The target was a lipoprotein from an unclassified Agarivorans, possibly a single domain of it.

Target sequence: MFSVKNNIVWLAVLLGVTACNSDKPLTDQNYTLHSSYSIENLSNYPFSLSITLNQQVITLGASPFSGTIAPGERRSLLEFVDIANANNPPSASFEQLTIQADLGDGMRTVYQQVTDQDWQHTISSNSKENYLLTLVDADLAL

Starting nanobody, numbered sequentially along the chain: QVQLVESGGGLVQAGGSLRLSCAASGSISSALLVGWYRQAPGKQRELVAAIFRNGRPYYADSVKGRFTLSRDNAKNTVYLQMNSLKPEDTAVYYCNVAKSDFYWGQGTQVTVSS

A model of the two together, with the target as the first chain:
């Protein structure tokens, strides 16, 4: 019966040609990543936020938080799902993120340049990530 | 929490058709994504078809023109019509709904024989 030849040809061709033991990485296209971004206000001052998103994030139907973040509050700013190969650091998602507070002499900007190193990156599964910005009084401009 | 129940998988000859269904226990109208993934033996799981929150569709290049994703929000059900099936389409197919968390079905086997 011819089954042995079919098995041998199938095994040799697939394993020999596709020898995925090469140093080439496997593609990770065609999967999604859930990305979320939060802020924790551990200062004594309310935060007023102004957020604009990169266009690619807007096209996914994402809407950023709008409003004020009270002292002691942790607030989700943005979440979305996209086809992704890696992570989505804050600088790739926010076009602008500006935080203003009144430190006693009027509203002033206390954070505005999105610097990825300011955010704690947590990966809760292969397909979920969170970025957390925590601000205390010492982080605010005087 | 959303539970997902898939149906419609099976064995079919090349050139044939199957329709997969995924019934959700909760609303899918607010989902960030609804769609279908597949995983063939020895391969990474891949996104086959999806509808994003803003209504944008996605189809993997390997299935464009052959597969059609649709949803019925009133029935909380997602469908994948698979036409002109090929042996390369053999895989376990998973329904996926993404909200604040990802919800997955247990998978349904599709086997396309030559």

All structures here were predicted, and every statement about binding rests on scoring those models, with nothing measured.

The first mutant combined L32→F, S100→M and F102→L, and its predicted affinity fell sharply. In the starting design, L32 in CDR1 had rested against the target's E79, F80 and V81. In CDR3, the backbone of S100 had hydrogen-bonded to target K128, while F102 had lain against H34, V81, S127 and K128. The mutant could not be placed reliably on the target, so there were no new contacts to compare. The starting design remained the reference.

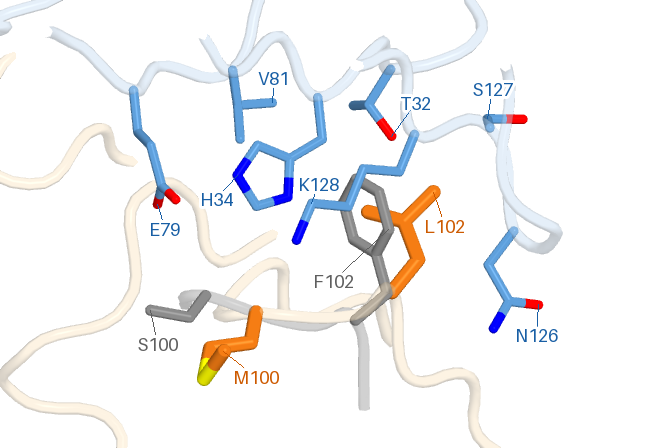
Binder substitutions F102→L and S100→M near target H34, V81 and K128, with old side chains in gray, new ones in orange and target residues in blue. Each close-up shows one of several predicted models, with close polar atoms joined by dashes; the text counts only contacts that most of the models share.

With L33→Y in CDR1 and N54→Y in CDR2, predicted affinity was lower. L33 had touched target V81, and N54 had hydrogen-bonded to the backbone of target T59 while sitting against G61. Tyrosine may have been too bulky for either spot, though the model was too uncertain to show it.

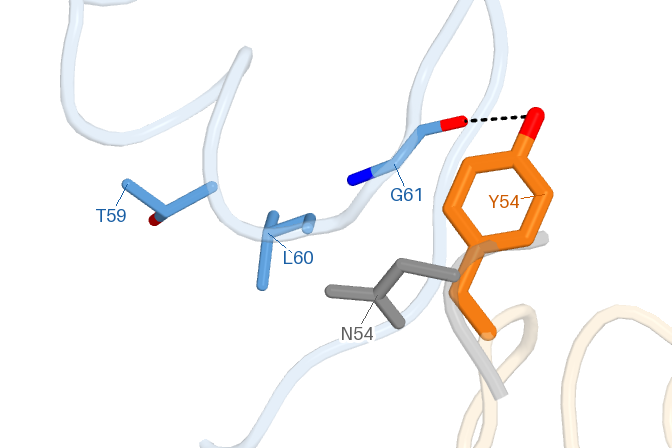
N54→Y on the binder, beside target T59, L60 and G61.

Next came N54→D, P57→T, K99→R and S100→G, and predicted affinity fell. Binder P57 had made no lasting contact, and K99 had only grazed target H34. Aspartate keeps the shape of asparagine but cannot donate a side-chain hydrogen bond, so it may have given up the link to the target's T59 backbone. With no trustworthy pose, that stayed a guess.

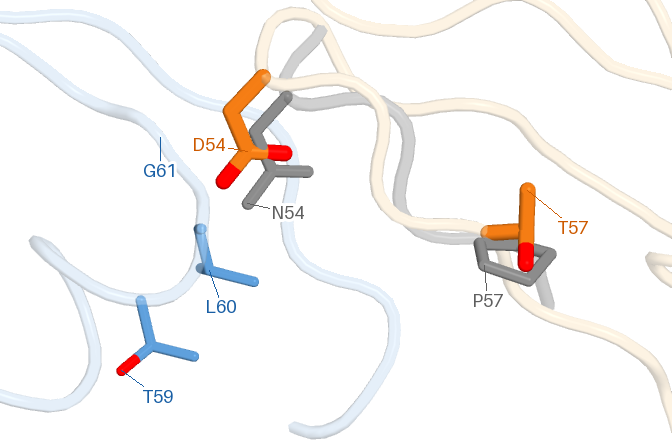
Binder substitutions N54→D and P57→T, with target T59, L60 and G61.

Pairing L32→P with S100→N left predicted affinity far lower, and no convincing complex emerged. Proline restricts the backbone and has less reach than leucine, which may have disturbed the packing on target E79, F80 and V81. The bond from binder residue 100 to target K128 had used the backbone, which asparagine could in principle still supply.

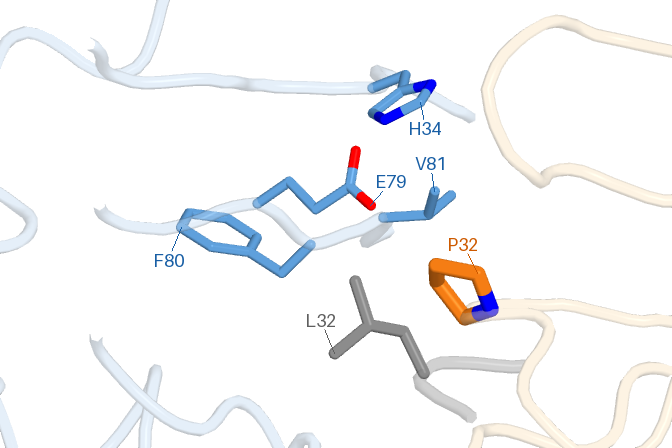
L32→P on the binder, near target H34, E79, F80 and V81.

A mutant carrying R53→H, R56→D and Y58→H in CDR2, along with S100→N, also showed a steep fall in predicted affinity. The two arginines had only brushed the target's stretch from T59 to G61, while Y58 had leaned on target I83. These substitutions made the loop considerably less positive, but the binding position was unresolved and no single cause stood out.

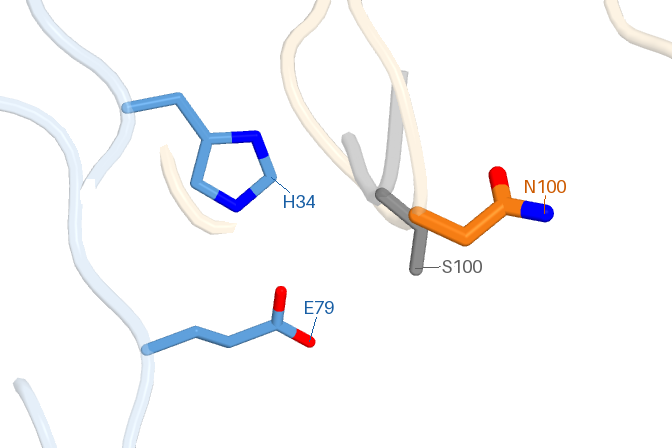
S100→N on the binder, with target H34 and E79.

Then L33→M and F102→V were made together, and predicted affinity rose greatly. Methionine kept the contact with target V81 and also reached T32. Valine stayed on target H34 but gave up the phenylalanine's contacts with V81, S127 and K128. Elsewhere, binder L32 gained H34 and binder F52 gained T32 and V81, while L47 lost I83. A flexible side chain at 33 and a smaller one at 102 plausibly let the nanobody settle more closely on the target's strands. Both were carried forward in the new reference.

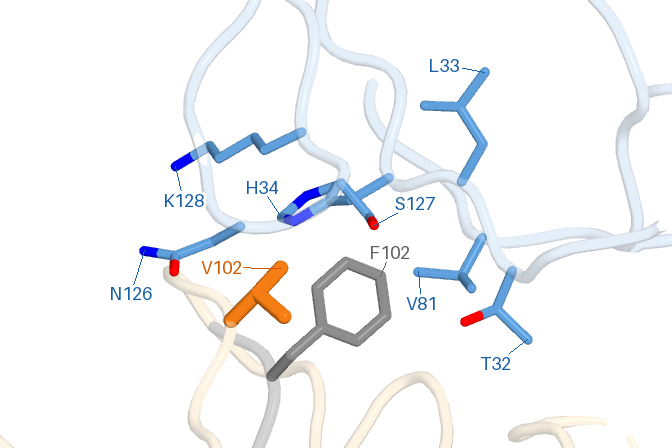
F102→V on the binder, among target T32, H34, V81, S127 and K128.

Against that reference, L32→F, Y58→F, K99→T and D101→I gave a much lower predicted affinity and no dependable pose. Binder L32 had been fitted against target H34, E79 and V81, Y58 had touched I83, and K99 had been peripheral. Isoleucine could not keep the salt bridge from D101 to target K128. Leucine 32 had now been replaced in three poorly scoring mutants, suggesting a close fit there, although it was never changed alone.

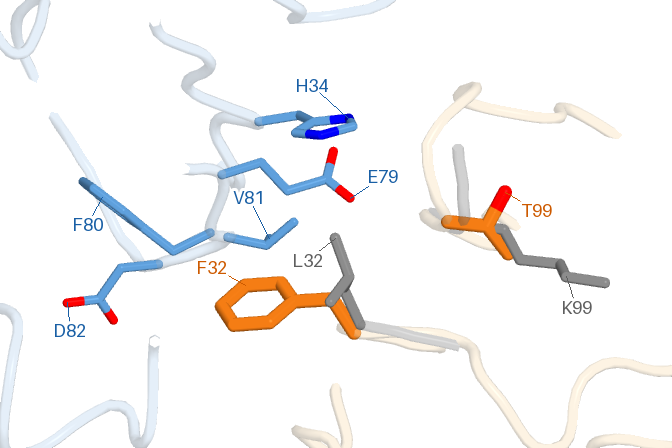
Binder substitutions L32→F and K99→T laid onto the reference pose, near target H34, E79 and V81.

For Y58→L, N96→L, D101→Y and V102→Y, predicted affinity dropped a long way. In the reference, Y58 had met target I83, N96 had skimmed T32, D101 had paired with K128 and V102 had rested on H34. The mutant's placement was uncertain, but two neighbouring tyrosines could have crowded the place where CDR3 met the target.

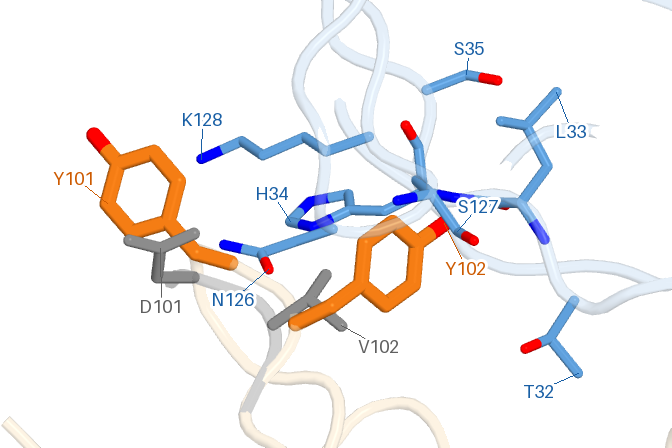
Binder substitutions V102→Y and D101→Y laid onto the reference pose, near target H34, N126 and K128.

The combination of F52→W, P57→T, Y58→R and S100→N raised predicted affinity. The pose shifted, and tryptophan lay against target L60, D82 and I83 while hydrogen-bonding to the backbone of V81. Its ring NH can donate such a bond, which phenylalanine cannot, so it was an appealing explanation, though not an isolated one. R58 still packed on target I83, N100 kept the backbone bond to K128, and T57 had no steady partner.

Binder L47 regained target I83 and N96 settled onto T32, while the salt bridges from binder R56 to D82 and from D101 to K128 were lost. This mutant became the reference. It contained two substitutions seen earlier in poorer mutants, P57→T and S100→N, which showed how little a group's result could say about each member.

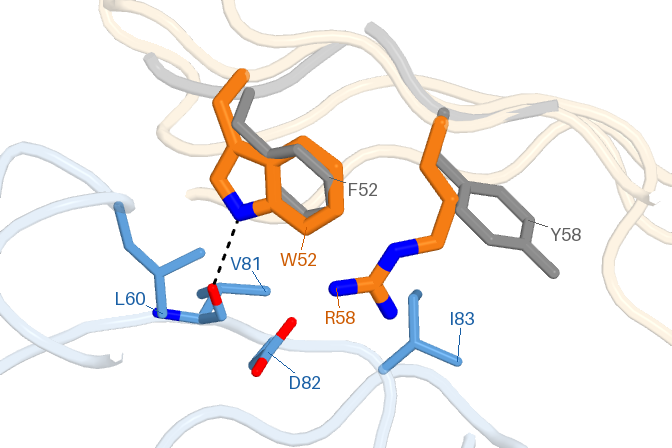
Binder substitutions F52→W and Y58→R near target L60, V81, D82 and I83, with the earlier binder laid onto the mutant's pose.

R58→K with Y103→L brought predicted affinity down. Lysine lost the arginine's contact with target I83, and position 103 in CDR3 had no steady contact before or after. In the shifted pose, binder R56 reached target T59 and D101 recovered its salt bridge with K128, so restoring that charge pair was not enough to keep the prediction up.

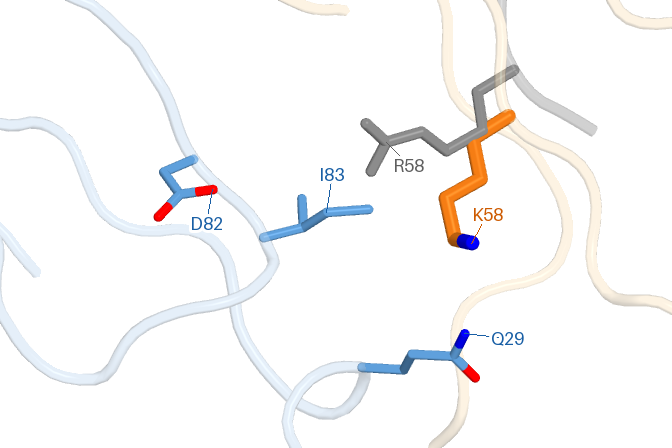
R58→K on the binder, with target Q29, D82 and I83.

After V102→S and Y103→Q, predicted affinity was much lower, and the model found no clear way to dock the mutant. Valine had packed on target T32 and S127, and the smaller, polar serine probably filled that space poorly. Y103 had no regular partner on the target, so any effect of losing its ring may have been indirect.

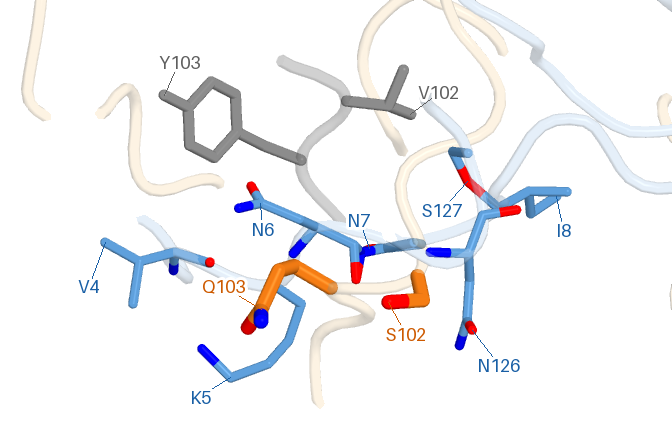
Binder substitutions V102→S and Y103→Q laid onto the reference pose, with target N126, S127 and the stretch from V4 to I8.

G26→N, N100→D and V102→T together produced a large fall in predicted affinity. Binder position 26 stayed clear of the target, and D100 kept the backbone bond to K128. Threonine, which resembles valine with a hydroxyl in place of one methyl, only grazed target T32 and N126. As the pose moved, binder Y37 and N54 lost their hydrogen bonds to the backbones of T32 and T59, and L47 left I83. Added contacts from L32 and R56 did not compensate. As with serine, the result suggested that position 102 preferred a compact nonpolar side chain.

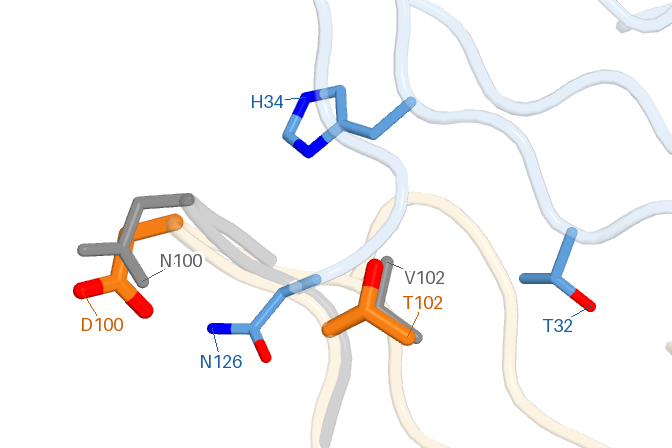
Binder substitutions V102→T and N100→D near target T32, H34 and N126, with the earlier binder laid onto the mutant's pose.

When D101→M was joined to Y103→L, predicted affinity fell steeply. Aspartate had been just within reach of target S125 and K128, whereas methionine packed on N126, and L103 had no steady contact. The pose shifted, with binder N96 losing target T32 and R56 gaining T59. These modest changes did not account for the size of the fall.

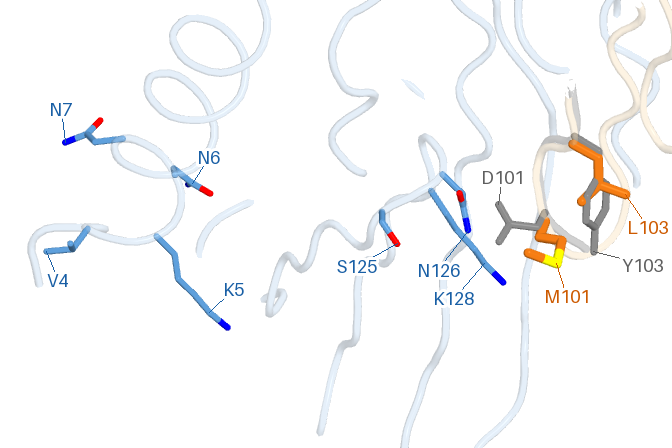
Binder substitutions D101→M and Y103→L, with target S125, N126 and K128.

With R56→Y, D101→G and Y103→F, predicted affinity was higher. Arginine had touched target L60, and the tyrosine covered both T59 and L60, a good match for a flat ring. G101 made a backbone hydrogen bond to target H34, and F103 lightly touched N126. In the adjusted pose, binder V102 formed a backbone-to-backbone bond with N126, N100 bonded to K128 through its side chain instead of its backbone, and L32 regained H34. Glycine's flexibility may have allowed CDR3 to lie closer, something the bulky replacements at 101 would not have offered. This mutant took over as the reference.

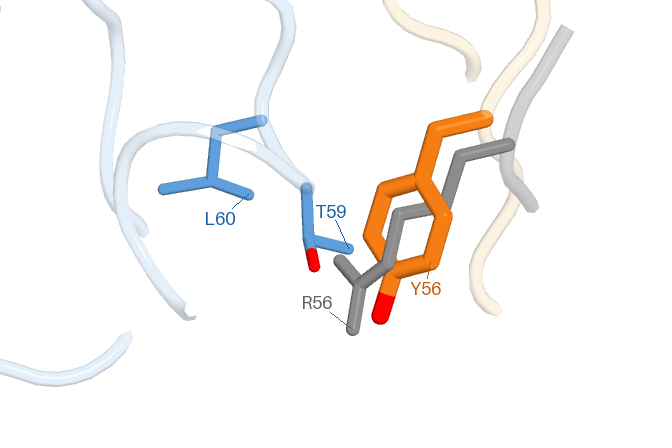
R56→Y on the binder, beside target T59 and L60.

R58→K and N100→Q left predicted affinity essentially unchanged. Glutamine preserved the hydrogen bond to target K128. Lysine gave up I83 and only brushed D82, and binder L32 lost target E79. Since lysine was tolerated here, the earlier fall with R58→K may have owed more to the accompanying Y103→L, although the background differed. The reference was retained.

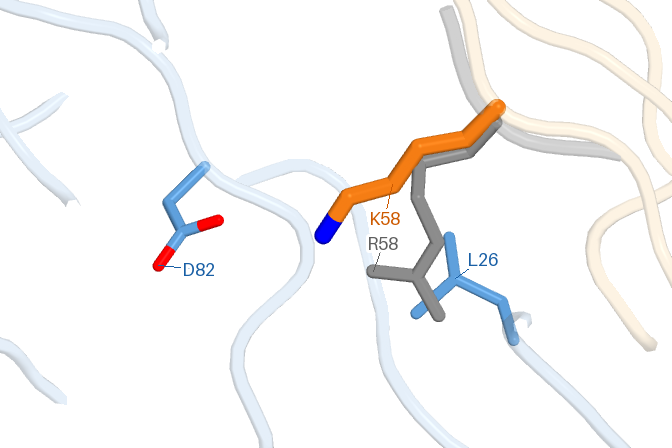
R58→K near target L26 and D82, with the earlier binder laid onto the mutant's pose.

The best design overall therefore carried L33→M, F52→W, R56→Y, P57→T, Y58→R, S100→N, D101→G, F102→V and Y103→F. Its predicted affinity was far higher than at the start, and its interface was modelled with confidence.

Final sequence: QVQLVESGGGLVQAGGSLRLSCAASGSISSALMVGWYRQAPGKQRELVAAIWRNGYTRYADSVKGRFTLSRDNAKNTVYLQMNSLKPEDTAVYYCNVAKNGVFWGQGTQVTVSS

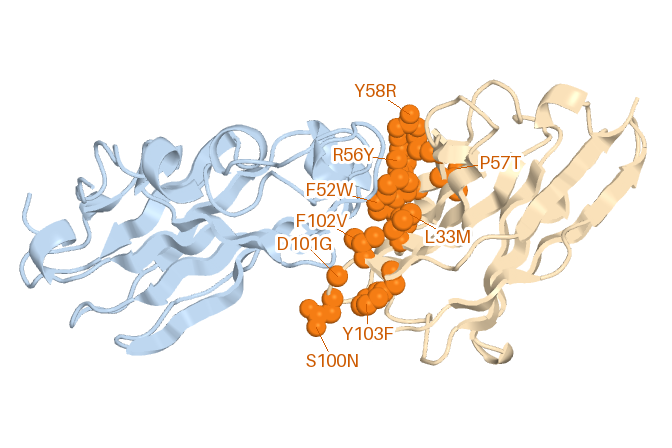
The whole final complex, with the target in pale blue, the binder in pale orange and side chains that differ from the start as orange spheres.

Taken together, and allowing that no substitution was tested alone, the predictions favored nonpolar packing around target V81, supported by hydrogen bonds to the target's backbone. On the binder, that meant leucine at 32 and methionine at 33 over V81, and tryptophan at 52 to cover L60 and I83 while bonding to the V81 backbone. Asparagine at 54 and tyrosine at 56 suited the target's stretch from T59 to G61. The framework took part too, with Y37 and R45 on target Y31 and L47 on I83, while Y37 and CDR3's N96 hydrogen-bonded to T32.

Further along CDR3, the models favored an amide at 100 for target K128, glycine at 101 beside H34, valine at 102 against T32, L33 and S127, and an aromatic ring at 103. A salt bridge to K128 appeared dispensable. What they argued against was replacing L32 or N54, putting bulky side chains at 101, choosing large or polar ones at 102, and removing the ring at 103.